The target was the halobacterial output domain-containing protein from Halobacteria.

Target sequence: MSTRIALDDWDRVVEELEAFGRGGEVTTDEDAVRLEFGNARVTVTRAGEVRTGMPLHDFEQTGEATLVLDHDAGELTVEGDDGEYTFRRPGG

Starting minibinder sequence: GILEVLKEFGISEKEVDDYTIYGLSFLENLLKGKGISIKDYPKFFKVMKEIVKEIPEVRKEVEEKMKEIKKKQPKAYEKHKKFLEELLQ

All structures and mutational effects were computed from models of the interface, and none was measured by experiment.

## Mutant 1

Y19R+K34L+I36A was predicted to weaken binding to the target greatly. In the starting binder, K34 formed a salt bridge with target D82 and a hydrogen bond with target Q61, while I36 nestled against target H57, F59 and Y85. Y19, on helix 2, only grazed target N39. The mutant could not be placed reliably. Removing charge and bulk from the two loop positions was a plausible cause, although no mutation was isolated.

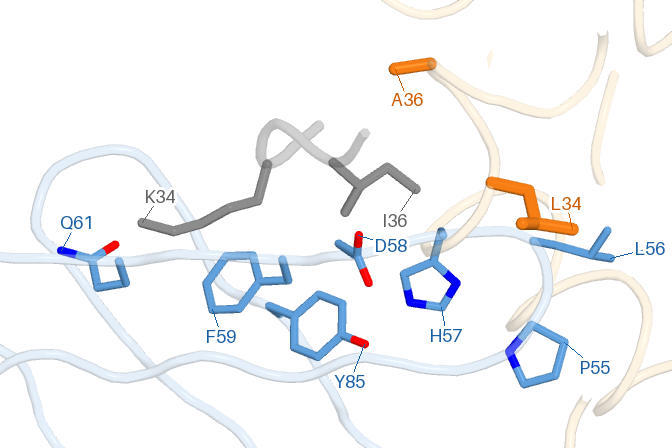
K34L and I36A overlaid on the parent's pose, with old side chains gray, new ones orange, and target residues, including H57, F59, Q61 and Y85, blue. Throughout, dashed lines are the polar contacts of just the one model drawn; the text goes by what most predictions agree on, which may be fewer bonds.

## Mutant 2

The complex bearing K34L+S37I+F44L was modelled as looser than that of the parent sequence, still the starting design. Leucine at 34 could not replace the lysine's polar bonds and merely brushed target D82, a likely cost. In the same loop, I37 preserved the backbone hydrogen bond to target D58, while residue 44, on helix 3, shifted from target P55 to L56.

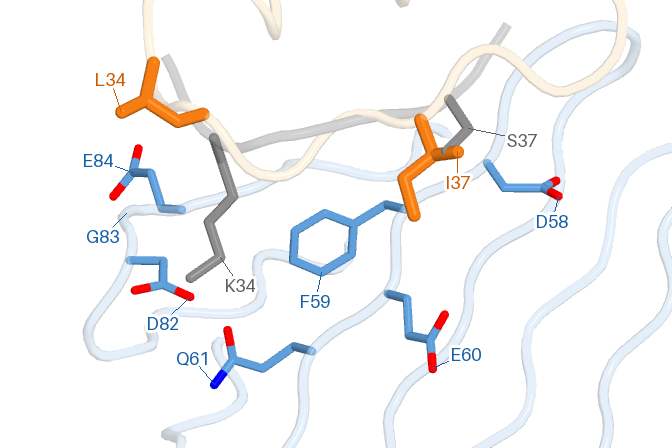
K34L and S37I near target D58, F59, Q61 and D82.

## Mutant 3

According to the model, S25N+S37K+F44Y probably enhanced recognition of the target. On helix 2, S25 had touched only target M54. The longer asparagine also reached target F87 and R88, and hydrogen-bonded to the target backbone at T86 and R88. An amide suits exposed strand backbone because it both donates and accepts hydrogen bonds. K37 and Y44 kept their predecessors' contacts, so the visible change lay at N25, though its contribution was not isolated. This mutant became the parent sequence.

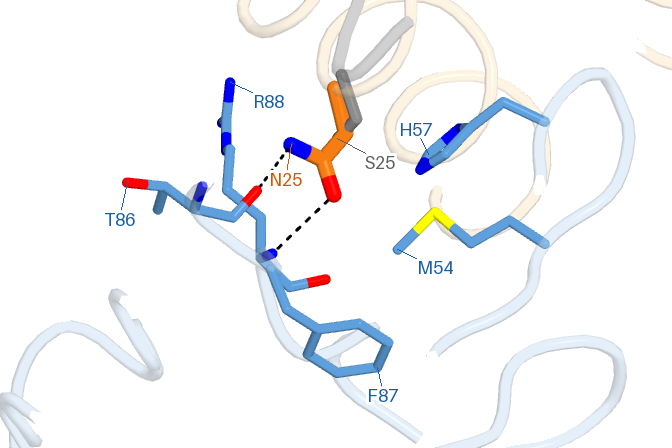
S25N beside target M54, T86, F87 and R88.

## Mutant 4

The D18S+K32N+K34L variant was computed to be a far worse binder than the parent sequence. On helix 2, D18 had rested against target P90, and K32 had bonded to target E84 and T86. No dependable complex emerged. Replacing both lysines removed the charges paired with target D82 and E84, which may have unfastened this end of the interface.

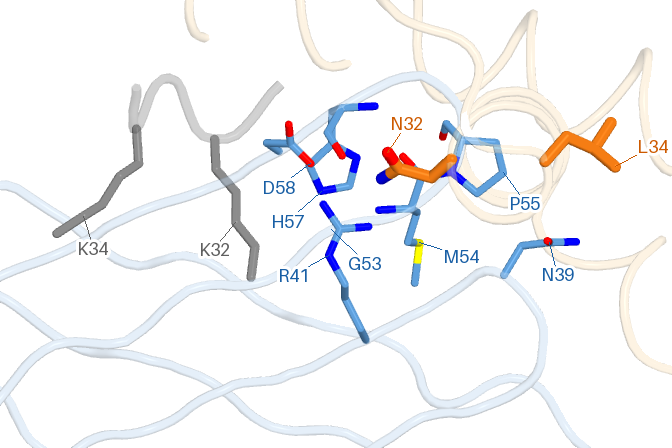
K34L and K32N overlaid on the parent's pose, with target M54, P55, H57 and D58.

## Mutant 5

Swapping in K34R was expected to leave an about equally good binder. Arginine retained the hydrogen bonds to target Q61 and the G83 backbone and stayed against target D82, although without the salt bridge. Binder E28 gained a salt bridge to target R88. Either long, basic side chain apparently fitted this site, and the parent sequence kept lysine.

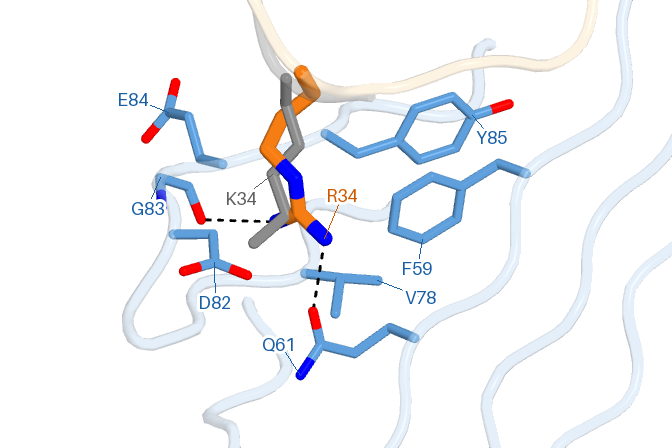
K34R among target F59, Q61, D82, G83 and Y85.

## Mutant 6

I21L+I36L+Y44W weakened predicted binding. L21, on helix 2, still met target R88 and P90, L36 still met target H57, F59 and Y85, and W44 added target L56 to its contact with P55. Elsewhere, binder D18 left target P90 and N25 left target F87, but other contacts formed. These modest changes did not clearly explain the decline.

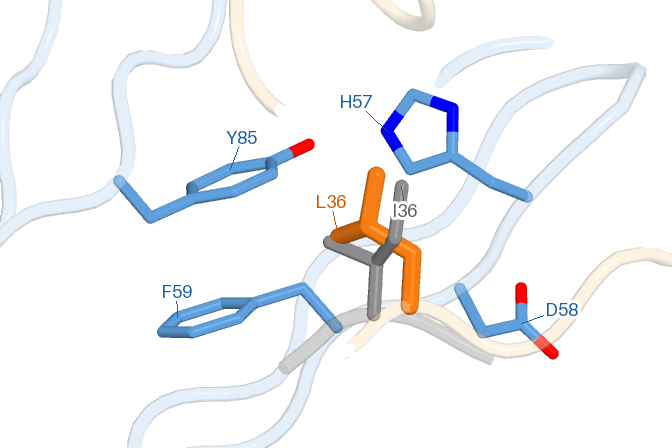
I36L beside target H57, F59 and Y85.

## Mutant 7

With Y22Q+N25V+K34Y, the modelled complex was likely much looser than with the parent sequence. The ring of Y22, on helix 2, had spanned target N39, M54, P55 and P90. The mutant had no trustworthy placement. It had surrendered that ring, the amide of N25 and the charge of K34 together, and any of these could have mattered.

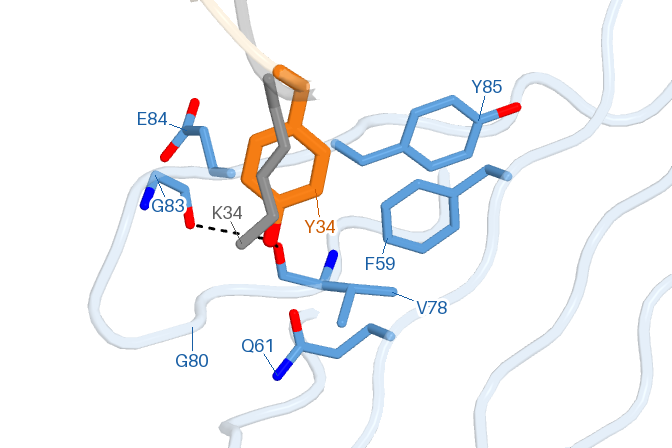
K34Y near target F59, Q61, E84 and Y85.

## Mutant 8

In the model, I36D+I38L+Y44R probably impaired recognition. D36 made no lasting contact where isoleucine had covered target H57, F59 and Y85, and neighbouring K37 lost its backbone bond to target D58. R44 left target P55, whereas loop residue L38 settled against target H57. Charged side chains probably made poor partners for these aromatic and proline rings.

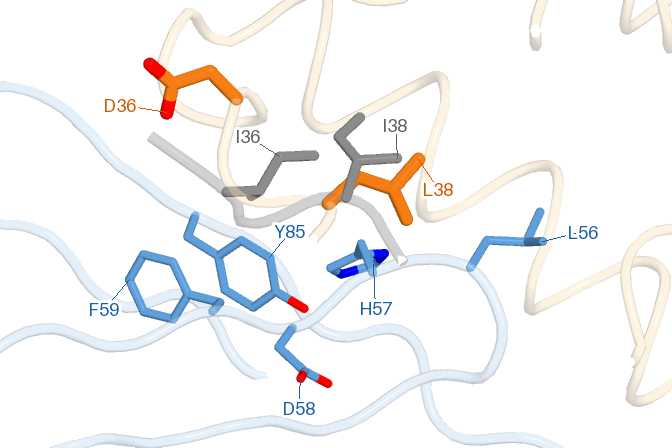
I38L and I36D near target L56, H57, F59 and Y85.

## Mutant 9

The K37E variant was a worse predicted binder than the parent sequence. Serine, isoleucine and lysine had all supported the backbone hydrogen bond to target D58, but glutamate did not. Binder K34 and K39 also lost hydrogen bonds, to target Q61 and M54 respectively. Repulsion between the new carboxylate and target D58 may have unsettled the loop.

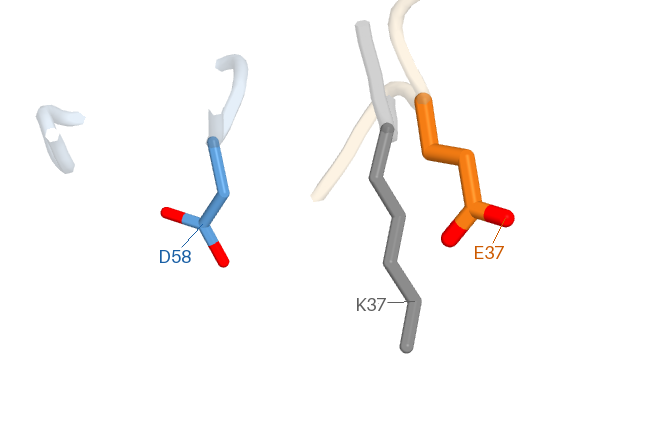
K37E beside target D58.

## Mutant 10

Introducing Y22S was predicted to leave a much weaker binder. Serine still touched target M54 and P55 and found a hydrogen bond to the target backbone at L56, but no longer reached target N39 or P90. Binder N25 also lost its bond to target R88. A small polar group apparently could not substitute for a broad aromatic surface.

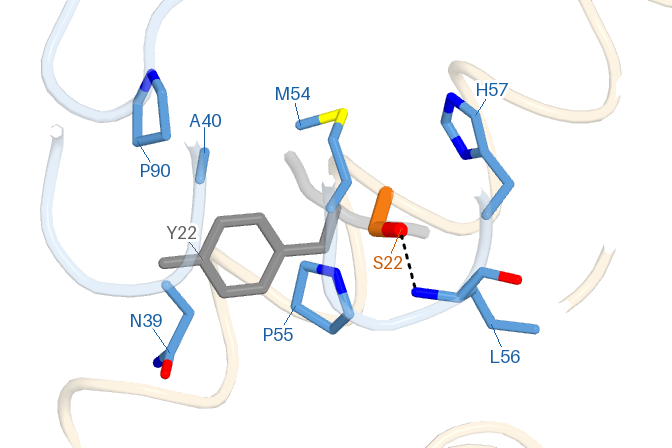
Y22S among target N39, M54, P55, L56 and P90.

## Mutant 11

Y19S sharply weakened computed binding. Tyrosine had only skimmed target N39, and serine had no persistent partner, so local contacts did not explain the size of the effect. Farther away, binder K34 lost target F59 and Q61, and N25 lost target F87, suggesting an indirect disturbance.

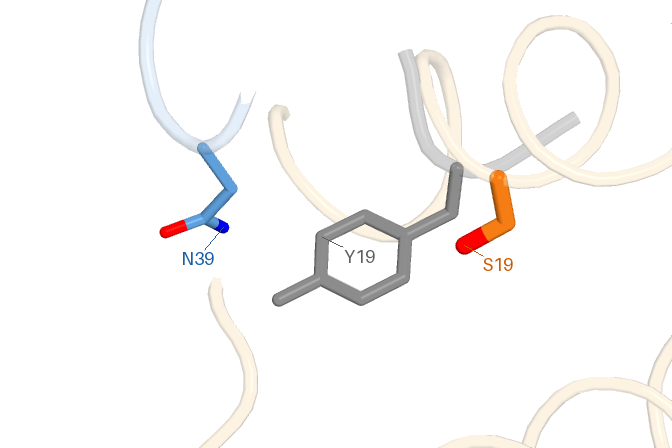
Y19S near target N39.

## Mutant 12

The complex carrying F26E+N29Q+Y41D was predicted to be far looser than the parent's. F26, on helix 2, had lain against target L56, and loop residue Y41 against target P55. Binder N29 had touched target Y85 and hydrogen-bonded to the T86 backbone. No reliable arrangement was found. A charge beside target L56 or an overlong amide at 29 might have been responsible.

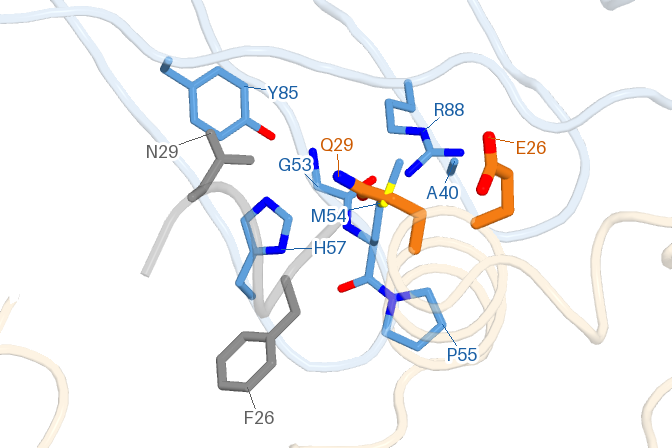
N29Q and F26E overlaid on the parent's pose, with target M54, P55, H57 and Y85.

## Mutant 13

By the model's estimate, F26V+E28D+E61K probably impaired recognition severely. Valine reduced the nonpolar surface available to target L56. Binder E28 and E61, on helices 2 and 4, had both lain at the fringe of target R88, where a shorter acid or an added positive charge could be unfavorable. Without a credible model of the complex, these explanations remained tentative.

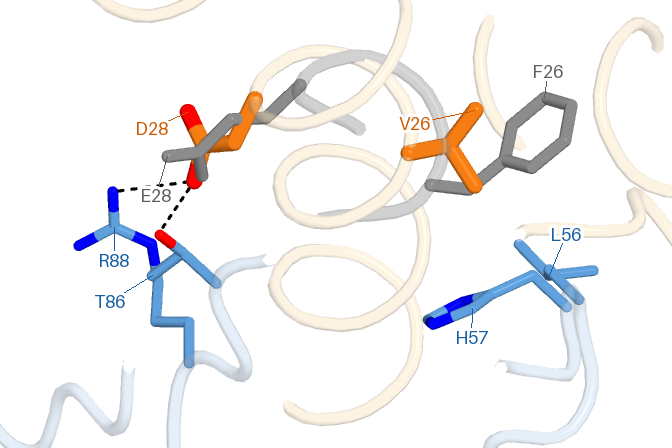
F26V and E28D near target L56, H57, T86 and R88.

## Mutant 14

The G23W+N29L+K39L variant was modelled as a much worse binder than the parent sequence. Loop residue K39 had stretched along target L56, H57 and D58, bonding to the target backbone and forming a salt bridge with D58. The mutant's position was unresolved. Leucine offered neither that charge nor the amide of N29, and tryptophan on helix 2 may have crowded target L56.

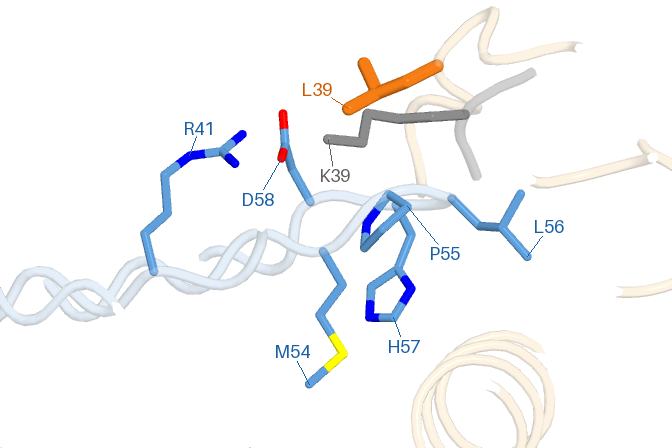
K39L beside target M54, L56, H57 and D58.

## Mutant 15

Substituting Y19N+I38L+Y44M was expected to yield a far weaker binder. N19 lost a marginal contact with target N39, as binder Y22 also drew away from that residue. However, L38 remained peripheral and M44 still touched target P55. The contacts gave little explanation for so large a loss.

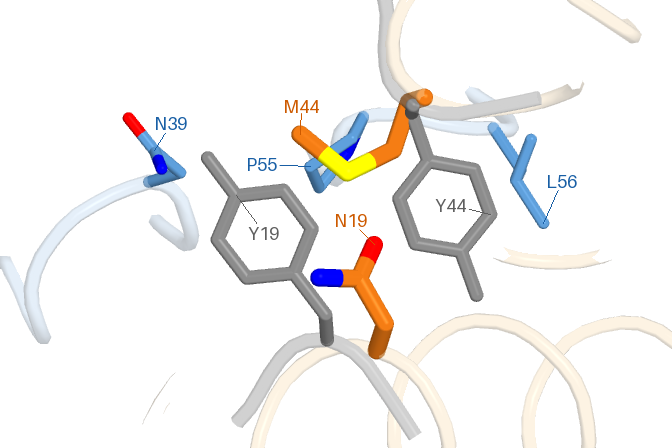
Y44M and Y19N near target N39, P55 and L56.

## Mutant 16

E28K+K34L+Y41E was predicted to weaken binding greatly. No convincing complex was obtained. K34L again removed the partner of target D82 and Q61, E28K put a positive charge near target R88, and Y41E removed a ring from target P55. Their separate costs could not be assigned.

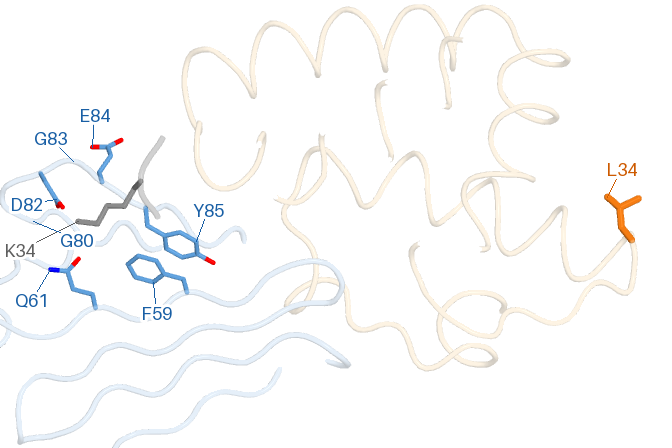
K34L overlaid on the parent's pose, with target F59, Q61, D82 and E84.

## Mutant 17

The modelled complex bearing F26M+I38L+Y41D was likely tighter than that of the parent sequence. M26 and L38 made only glancing contact with target L56 and H57, as did D41 with target P55. Binder E28 gained a salt bridge to target R88, but this had also appeared in poorer mutants, so the contacts left the gain unexplained. I38L and Y41D had both featured in losing combinations, a reminder that a group's outcome need not describe each member. All three mutations were carried forward.

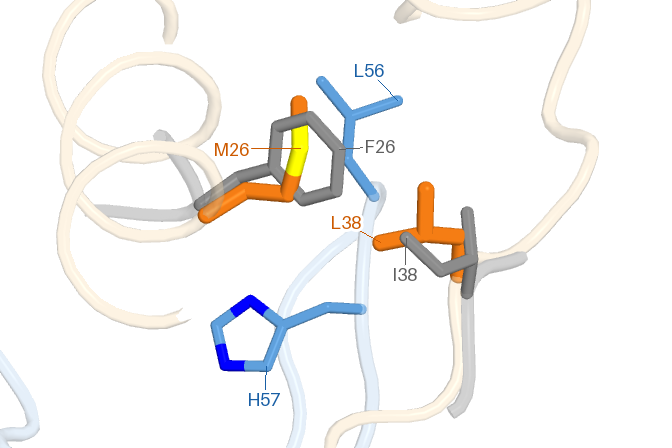
F26M and I38L beside target L56 and H57.

## Mutant 18

The model indicated that Y19T probably enhanced recognition of the target. Neither side chain held a steady contact, but binder Y22 and M48 both gained contact with target L56. The benefit may have come from a subtle reseating of the helices. Serine here had been very costly in an earlier parent, so smaller size alone was no explanation. Y19T joined the parent sequence.

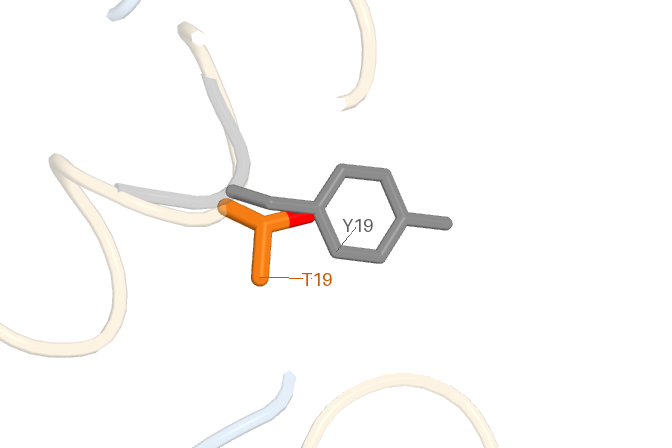
Y19T, with no target residue close enough to be drawn.

## Mutant 19

The Y22R variant was a far worse predicted binder than the parent sequence. Tyrosine had covered target M54, P55 and L56, whereas arginine met target M54 and P90. The binder shifted, separating N25 from target M54, and K34 from target F59 and Q61. As with serine, the result suggested that this nonpolar patch favored an aromatic ring.

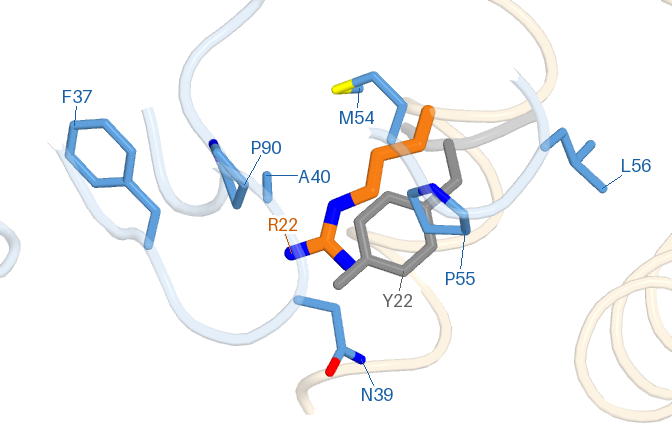
Y22R among target M54, P55, L56 and P90.

## The resulting design

The best design was mutant 18, which carried Y19T+S25N+F26M+S37K+I38L+Y41D+F44Y. It was predicted to bind far better than the starting design, with a confidently modelled interface.

Final sequence: GILEVLKEFGISEKEVDDTTIYGLNMLENLLKGKGIKLKDDPKYFKVMKEIVKEIPEVRKEVEEKMKEIKKKQPKAYEKHKKFLEELLQ

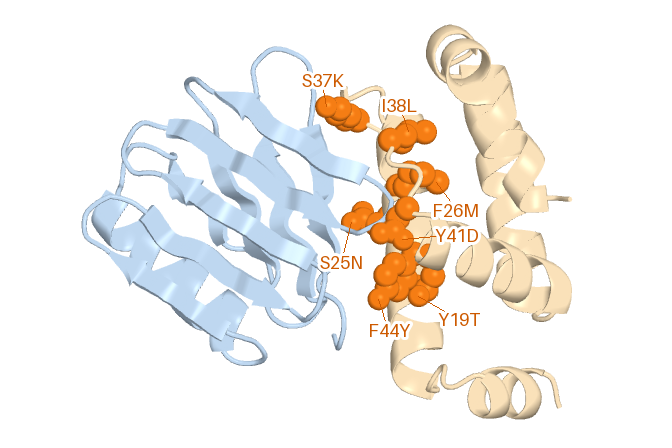
The final complex, with the target pale blue, the binder pale orange and the mutated side chains as orange spheres.

On binder helix 2, the predictions favored aromatic Y22 over target M54, P55 and L56, and short amides at 25 and 29 to bond with the target backbone at T86 and R88. Complementary charges flanked them, with E28 facing target R88 and K32 facing target E84. On helix 3, Y44, F45 and M48 supplied further nonpolar cover for target P55 and L56.

In the binder loop, the models preferred a long, basic residue at 34 near target Q61 and D82, isoleucine at 36 against the target's aromatic cluster, backbone pairing at 37, and lysine at 39 beside target D58. T19 and the combination of M26, L38 and D41 were also favored, for less evident reasons.

Single mutations argued most directly against serine or arginine at 22, glutamate at 37 and serine at 19. With less certainty, the combined mutants suggested avoiding an uncharged residue at 34, a small or acidic one at 36, and replacement of N29 or K39.